# Side-chain replacements in a nanobody against a ribosomal protein acetyltransferase

The site posed a problem of mixed chemistry: nonpolar side chains lay among acidic and basic ones across helices, strands and loops, so a binder had to cover greasy surface without stranding charges. The target was a ribosomal-protein-alanine acetyltransferase from the Terrabacteria group. All structures and binding changes were computed, and none was checked by measurement.

Target: MNYPIAALPQLETDRIILREISQDDALGMFNYAKRENVGPKAGWPPHEQIEQTSEIIKNMQESMLTETNIGVWAIVHKDDQKMIGTVGLHRLDQKKECVELGYVLSPDYCGQGLMKEACTTLIRWCFEDLQLYRLECGHFEFNTQSKRVIEKLGFRFEGISRKKVVLLDGSRCDLYNYSILKPEYNSKKLPW

Starting nanobody: QVQLVESGGGLVQPGGRLRLSCAASGFYMSMAIMQWYRQSPGTERELVAAIDPNGGSTDYGDSVKGRFTISRDNAKTTVYLEMNSLKPEDTATYYCSAEIMFMEYWGRGTQVTVSS

A model of the two together, with the target as the first chain:
Amino acid sequence: MNYPIAALPQLETDRIILREISQDDALGMFNYAKRENVGPKAGWPPHEQIEQTSEIIKNMQESMLTETNIGVWAIVHKDDQKMIGTVGLHRLDQKKECVELGYVLSPDYCGQGLMKEACTTLIRWCFEDLQLYRLECGHFEFNTQSKRVIEKLGFRFEGISRKKVVLLDGSRCDLYNYSILKPEYNSKKLPW
Amino acid sequence: QVQLVESGGGLVQPGGRLRLSCAASGFYMSMAIMQWYRQSPGTERELVAAIDPNGGSTDYGDSVKGRFTISRDNAKTTVYLEMNSLKPEDTATYYCSAEIMFMEYWGRGTQVTVSS
């Protein structure tokens, strides 16, 4: 794979821009991250104050482009000029040429195909420029919206990690595991 | 900067006990899932224990369940692993880990050696 790199690329689609997250994104992120129906579906608690959001953005910036982490893009809606979510590449294993895709979108922007639009441009960069071999993604058993996004992106189901996740309320759930491989991308088997 | 510093490792006899500590800084600990992993030479890291941000929920690897206890003190920004009934197979480097949203942070580890 072509790593390390000097900077995260800026990527653009019809409706959005993906750019490196910055401190100017703190308010936009806090506005969705404070909501009860956002983070818990992905295993993180609602933000309680904007200072927590600012500190998390600082943590994201400090851990960008390391041996174990690639980084986080802000999703910017072009027409609204608004930061509306993130996509990120985490849990980098350079020997295996493997990384995990994570994402979140403001509930105000769900249901418009924006997450698929953001993820497809990032996946293209992963396989064409980064020369990744394996891209991973998953969802909690109850997160049917994430399941639909993952399937529309062309991820292949690999199996269930039974009761692997302990949720914030103490209950356990299954983790559903998926991947895309470089040969699958190169053979144009993806539905986009 | 996020820092995780483990301490409390050492040499102990089988059947013994140790308490590991992980001093955390550079993030809001109330926003983090805190974890202990271990790794022996030639193996992959394995999850030992995890504790949710509010401390109400815990998880353990099968080989340590009933013998190890994870706890956290958010006011002191510290995570603990109480290890009882230690066995030679518990010999490993133990790592503290923090997960904040999708971001993962690691300490440098502390060595635990269980031998006669």
């Amino acid at each position: 794979m072509n790593y390390p790199i000097a900077a995260l690329p800026q990527l653009e689609t019809d409706r959005i821009i993906l750019r490196e997250i910055s401190q100017d994104d703190a308010l936009g992120m806090f506005n969705y991250a404070k909501r009860e129906n956002v983070g818990p579906k992905a295993g993180w608690p609602p933000h309680e104050q904007i200072e927590q959001t600012s500190e998390i953005i600082k943590n994201m910036q400090e851990s960008m482009l390391t041996e174990t982490n690639i980084g986080v893009w802000a999703i910017v809606h072009k027409d609204d000029q608004k930061m509306i979510g993130t996509v990120g590449l985490h849990r980098l294993d350079q020997k295996k040429e493997c990384v995990e895709l994570g994402y979140v979108l403001s509930p105000d922007y769900c249901g418009q195909g924006l997450m698929k639009e953001a993820c497809t441009t990032l996946i293209r960069w992963c396989f064409e420029d980064l020369q990744l071999y394996r891209l991973e993604c998953g969802h909690f058993e109850f997160n049917t919206q994430s399941k639909r996004v993952i399937e529309k992106l062309g991820f292949r189901f690999e199996g269930i990690s039974r009761k692997k996740v302990v949720l914030l309320d103490g209950s356990r759930c299954d983790l559903y595991n998926y991947s895309i491989l470089k040969p699958e991308y190169n053979s144009k088997k993806l539905p986009w | 900067q996020v820092q995780l510093v483990e301490s409390g490792g050492g040499l102990v006899q089988p059947g013994g006990r140790l308490r590991l500590s992980c001093a955390a800084s550079g993030f809001y600990m109330s926003m983090a899932i805190m974890q202990w992993y271990r790794q022996s030479p030639g193996t992959e890291r394995e999850l030992v224990a995890a504790i949710d941000p509010n401390g109400g929920s815990t998880d353990y690897g099968d080989s340590v369940k009933g013998r190890f206890t994870i706890s956290r003190d958010n006011a002191k920004t510290t995570v603990y692993l109480e290890m009882n009934s230690l066995k030679p197979e518990d010999t490993a480097t133990y790592y503290c880990s923090a997960e904040i949203m999708f971001m993962e942070y690691w300490g440098r580890g502390t060595q635990v050696t269980v031998s006669s």

Numbering ran sequentially along each chain, without an antibody scheme. Each trial altered the working design, the best binder so far, and was compared with it.

## Trial 1

The replacement p.Met31Arg changed a CDR1 methionine nestled against target Pro45, His47, Gln52 and Ile56. Computed binding went down sharply, and it was rejected. No reliable pose emerged; this partly nonpolar patch probably accommodated a charge poorly.

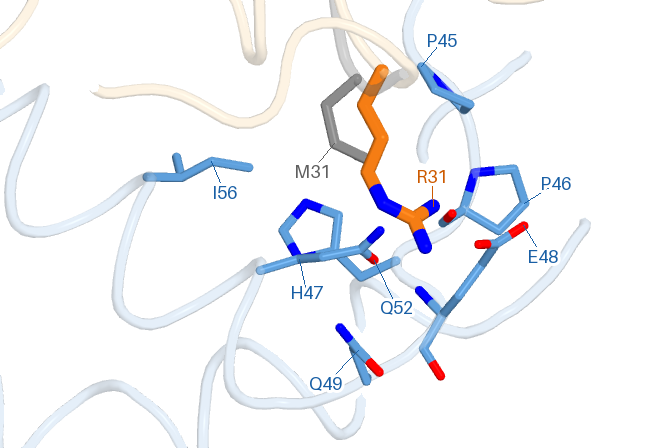
The replacement p.Met31Arg, overlaid on the earlier pose near target Pro45, His47, Gln52 and Ile56, with the old side chain gray, the new one orange and target residues blue. Only one of the repeated predictions is pictured each time, with dashes for its possible hydrogen bonds; a bond that most other predictions lack is treated as absent in the text.

## Trial 2

This trial paired p.Asp59Glu with p.Tyr105Gln. In CDR2, Asp59 contacted target Val166 and formed a salt bridge with Arg172; in CDR3, Tyr105 touched target Ser63 and hydrogen-bonded to the Asn59 backbone. The pair was predicted to destabilize the complex greatly and was dropped. Without a dependable pose, the cause remained unclear.

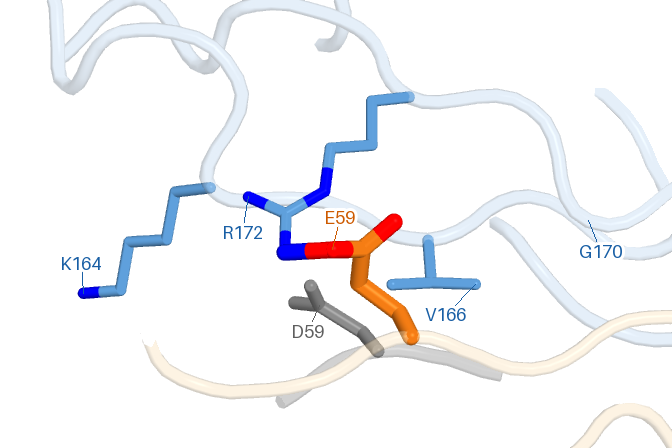
The replacement p.Asp59Glu near target Val166 and Arg172.

## Trial 3

Here p.Ser30Arg, p.Met31Ile and p.Phe102Tyr came together. Ser30 grazed target Pro45 and Gln52, Met31 occupied its patch, and Phe102 lay against target His90, Gly102 and Tyr103. The predicted effect was strongly negative, and the starting design stayed. The variant could not be placed confidently, nor any single replacement blamed.

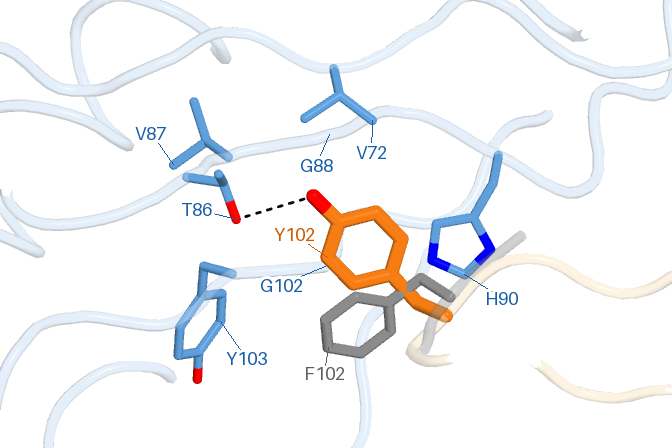
The replacement p.Phe102Tyr near target His90, Gly102 and Tyr103.

## Trial 4

The replacement p.Asp52Met changed a CDR2 acid that only brushed target Leu167 and Leu168. The variant was predicted to bind more tightly and became the working design. Met52 rested on target Val166 and Leu168, while binder Tyr105 gained a hydrogen bond to target Ser63. A flexible nonpolar chain likely suited this greasy stretch better than a carboxylate, which is costly to strip of water.

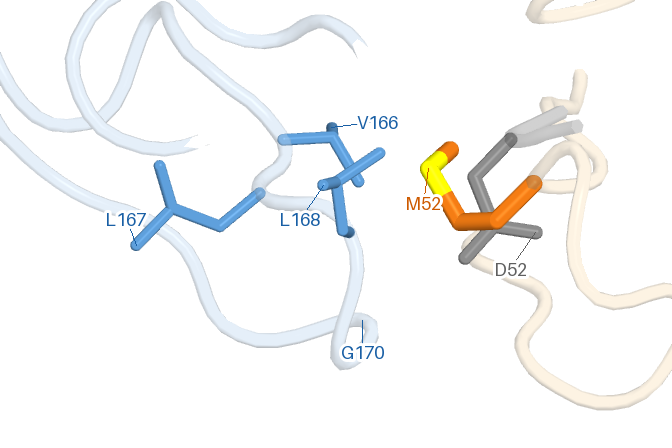
The replacement p.Asp52Met beside target Val166, Leu167 and Leu168.

## Trial 5

This trial combined p.Met29Phe, p.Glu99Asp and p.Glu104Gln. Met29 had no persistent target contact, Glu99 skimmed target Arg91, and Glu104 formed a salt bridge with it. The set was predicted to diminish binding and was discarded. Neither Phe29 nor Asp99 held a target contact, Gln104 only grazed Arg91, and binder Met31 left target Pro45. Losing the ion pair may have contributed.

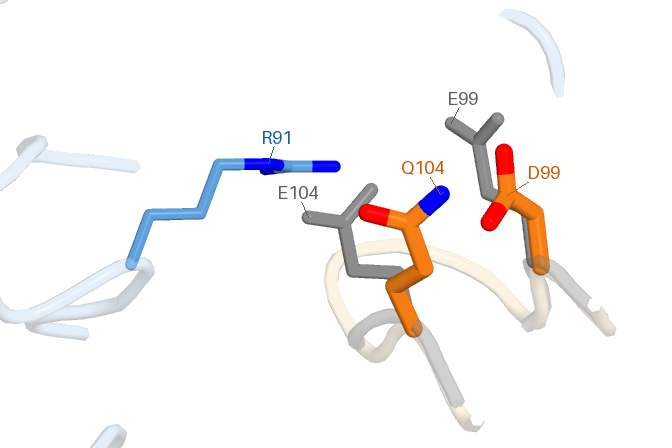
The replacements p.Glu104Gln and p.Glu99Asp near target Arg91.

## Trial 6

The replacements p.Tyr28Val, p.Phe102Asn and p.Tyr105His changed three aromatics. Tyr28 covered target Glu51, Gln52 and Glu55; Phe102 met target His90, Gly102 and Tyr103; Tyr105 hydrogen-bonded to target Asn59 and Ser63. Computed binding went down, so none was kept. Val28 lost target Glu51, Asn102 traded packing for a hydrogen bond to the target's Ala42 backbone, and His105 merely brushed Ser63. The smaller side chains probably covered too little surface overall.

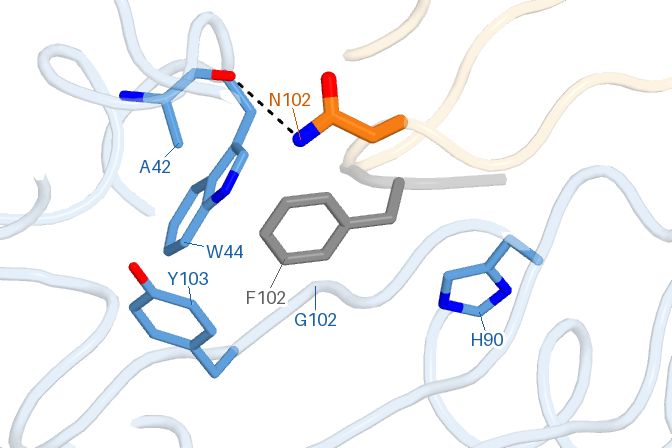
The replacement p.Phe102Asn near target Ala42, His90, Gly102 and Tyr103.

## Trial 7

In CDR3, p.Met103Ile accompanied p.Glu104Asp. Met103 leaned on target Asn59 and Met60, and Glu104 paired with target Arg91. The predicted effect was positive, and both entered the working design. Ile103 contacted target Met60 and His90, Asp104 kept the salt bridge, and binder Phe102 reached target Ala42. Shorter, less flexible side chains may have seated the loop better, though their contributions were not separated.

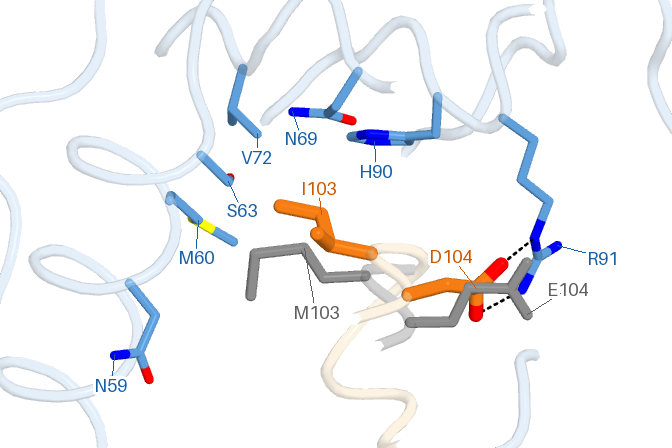
The replacements p.Met103Ile and p.Glu104Asp near target Met60, His90 and Arg91.

## Trial 8

Next came p.Gly26Pro, p.Phe27Leu and p.Tyr105Leu. The Gly26 backbone hydrogen-bonded to target Asn59, Phe27 grazed target Glu55 and Asn59, and Tyr105 bonded to the Asn59 backbone while touching Ser63. The variant was predicted to bind more weakly and was set aside. Pro26 preserved the backbone bond and Leu27 stayed peripheral. Leu105, lacking a hydroxyl, only skimmed target Ser63 and Asn69, a plausible part of the loss.

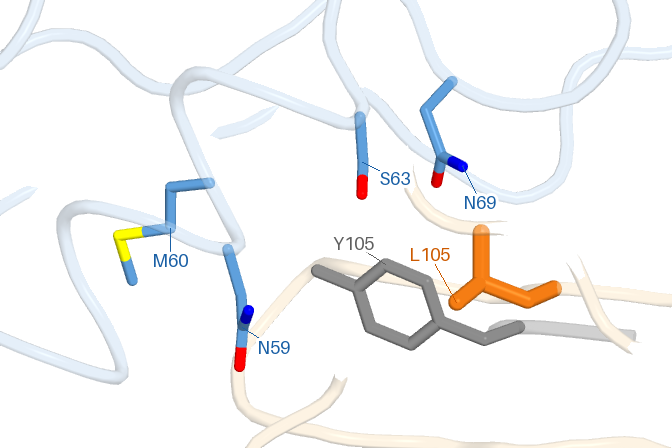
The replacement p.Tyr105Leu near target Asn59, Ser63 and Asn69.

## Trial 9

This trial joined p.Asp59Lys, p.Phe102Leu and p.Ile103Val. Asp59 paired with target Arg172, Phe102 contacted target Ala42, His90 and Gly102, and Ile103 met target Met60 and His90. Computed binding was essentially unchanged, and the working design stood. Lys59 hydrogen-bonded to the target's Lys164 backbone, Leu102 shifted to target Trp44, and Val103 made only glancing contacts. New interactions may have offset lost ones; the Arg172 salt bridge appeared dispensable in this combination.

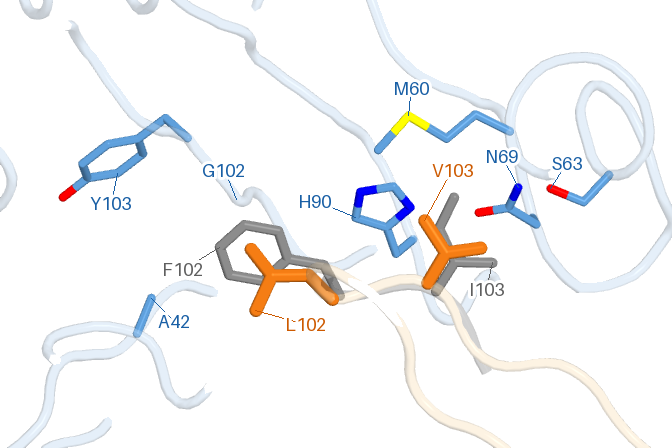
The replacements p.Phe102Leu and p.Ile103Val near target Ala42, Met60 and His90.

## Trial 10

The replacements were p.Ile100Leu, p.Phe102Asn and p.Asp104Leu. Ile100 rested on target Ile56, Phe102 on target Ala42, His90 and Gly102, and Asp104 paired with target Arg91. The predicted effect was about neutral, and nothing was carried forward. Leu100 and Leu104 made little contact, but Asn102 hydrogen-bonded to the target's Ala42 backbone and, through its own backbone, to Arg91. These bonds perhaps compensated for the lost packing and salt bridge.

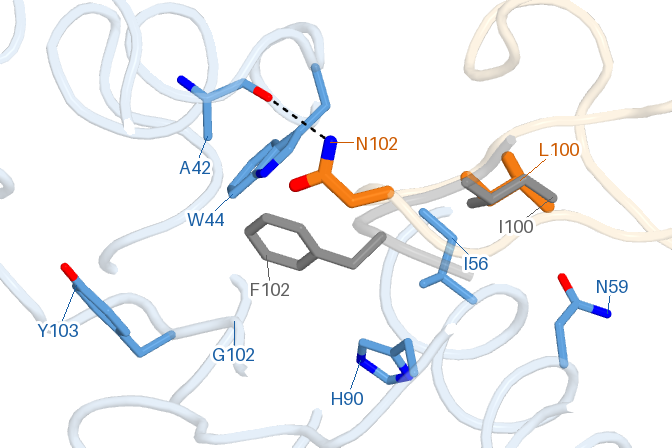
The replacements p.Phe102Asn and p.Ile100Leu near target Ala42, Ile56 and His90.

## Trial 11

Alone, p.Gly26Glu added an acidic side chain where the binder backbone hydrogen-bonded to target Asn59. It was predicted to diminish binding severely and was rejected. Glu26 formed a salt bridge with target Lys58 but sat near target Glu55, and the backbone bond disappeared. Repulsion and disturbed loop geometry probably outweighed the new ion pair.

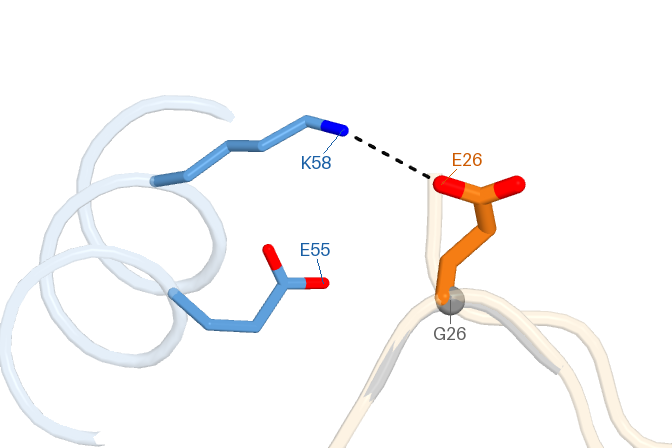
The replacement p.Gly26Glu beside target Glu55 and Lys58.

## Trial 12

The replacement p.Met52Gly removed the side chain resting on target Val166. It was predicted to destabilize the complex, so methionine stayed. Gly52 had no lasting contact, and binder Ser57 lost its hydrogen bonds to the target backbone at Leu168 and Gly170. With trial 4, this suggested that nonpolar bulk mattered here, beyond simply removing the acid.

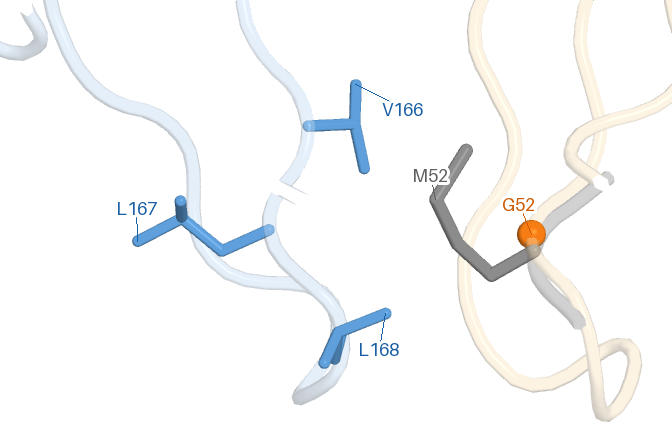
The replacement p.Met52Gly beside target Val166, Leu167 and Leu168.

## Trial 13

This trial grouped p.Met31Asp, p.Thr58Ile and p.Asp59Thr. Met31 contacted target Pro45, His47, Gln52 and Ile56, Thr58 brushed target Val166, and Asp59 paired with target Arg172. The variant was predicted to bind far more weakly and was dropped. Asp31 hydrogen-bonded to target Gln52 but lost Pro45 and His47, Ile58 made no stable contact, and Thr59 retained only target Val166. Charge at binder position 31 was a likely contributor, as in trial 1.

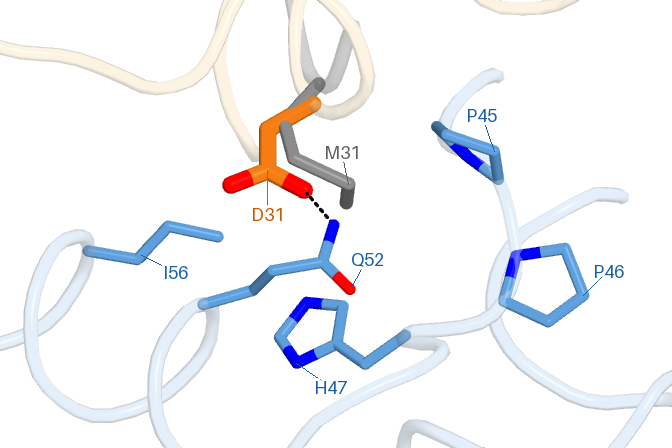
The replacement p.Met31Asp near target Pro45, His47, Gln52 and Ile56.

## Trial 14

Here p.Tyr28Phe, p.Pro53Gln and p.Glu99Leu were combined. Tyr28 lay on target Gln52 and Glu55, Pro53 on target Pro45 and Leu168, and Glu99 formed a salt bridge with target Arg91. The set was predicted to boost binding and became the working design. Phe28 also contacted target Glu51, Gln53 kept proline's contacts while hydrogen-bonding to the target's Gly43 backbone, and Leu99 only grazed Arg91. The added contacts may have outweighed the lost bridge, but no replacement was tested separately.

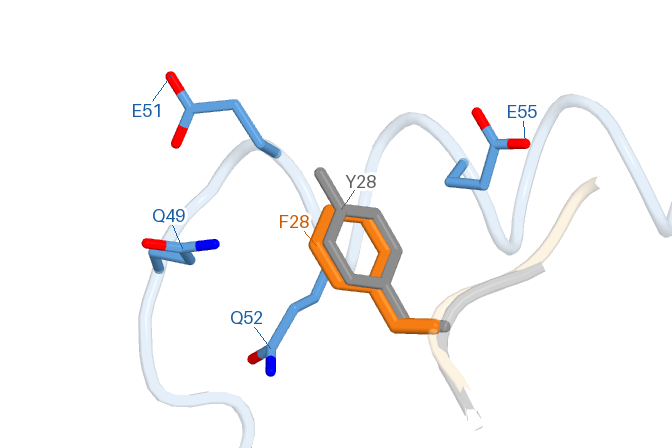
The replacement p.Tyr28Phe beside target Glu51, Gln52 and Glu55.

## Trial 15

The replacement p.Ile103Pro altered a residue lodged against target Met60, Asn69 and His90. Computed binding fell steeply, and isoleucine was retained. Pro103 contacted target Ser63 and Asn69 instead, while binder Gln53 and Asn54 lost their backbone hydrogen bonds to target Gly43 and Leu168, respectively. Proline's constrained backbone probably reshaped CDR3 and shifted the binder.

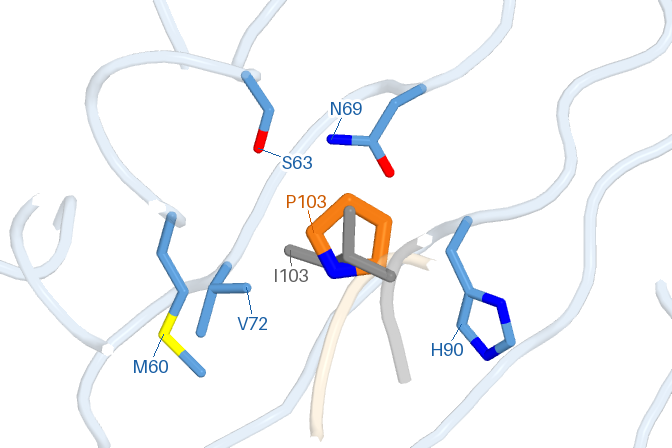
The replacement p.Ile103Pro near target Met60, Ser63, Asn69 and His90.

## Trial 16

This trial combined p.Phe28Val, p.Thr58Ile and p.Phe102Ile. Phe28 covered target Glu51, Gln52 and Glu55, Thr58 skimmed target Val166, and Phe102 contacted target Ala42, His90, Gly102 and Val104. The predicted effect was negative, and the working design remained. Val28 lost target Glu51, Ile58 held no contact, and Ile102 kept only target His90 and Gly102. Reduced coverage was a plausible cause.

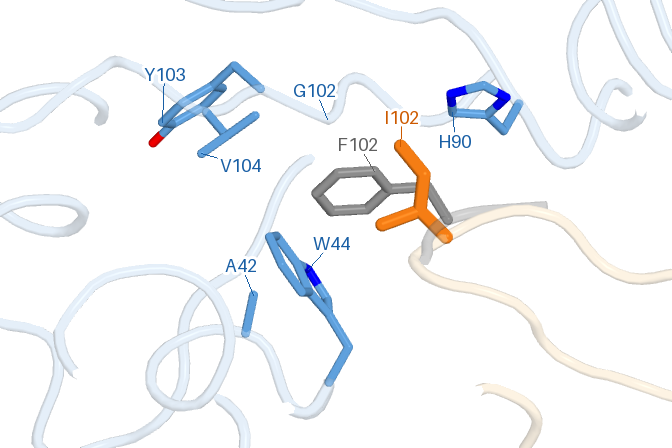
The replacement p.Phe102Ile near target Ala42, His90, Gly102 and Val104.

## The final design and what the target favored

The best design came from trial 14 and carried p.Tyr28Phe, p.Asp52Met, p.Pro53Gln, p.Glu99Leu, p.Met103Ile and p.Glu104Asp. It was predicted to bind far more tightly than the start, with a confidently modelled interface.

Final nanobody: QVQLVESGGGLVQPGGRLRLSCAASGFFMSMAIMQWYRQSPGTERELVAAIMQNGGSTDYGDSVKGRFTISRDNAKTTVYLEMNSLKPEDTATYYCSALIMFIDYWGRGTQVTVSS

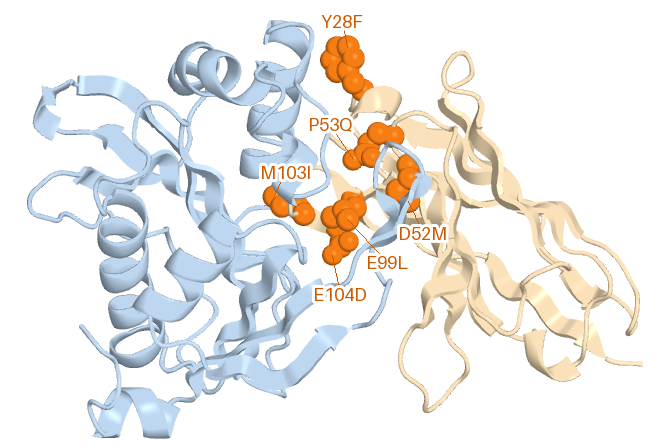
The final complex, with the target pale blue, the binder pale orange and side chains differing from the start as orange spheres.

The predictions favored nonpolar coverage: binder Met31 against target Pro45 and Ile56, Met52 on target Val166, and Ile100, Met101 and Ile103 across target Trp44, Ile56, Met60 and His90. Evidence was clearest for Met52, while Met101 was never varied. Aromatic rings at binder positions 28 and 105 suited the target helix running from Glu51 to Ser63, although those positions changed only alongside others. Binder Phe102 made broad contacts, yet leucine or asparagine there was tolerated in some combinations.

Among polar contacts, the favored design had hydrogen bonds from binder Gln53, Asn54, Ser57 and Tyr105 to the target backbone. Binder Asp59 and Asp104 paired with target Arg172 and Arg91, respectively, but neither salt bridge appeared indispensable. The predictions argued against charge at binder position 31, glutamate in place of Gly26, aspartate or glycine at 52, and proline at 103.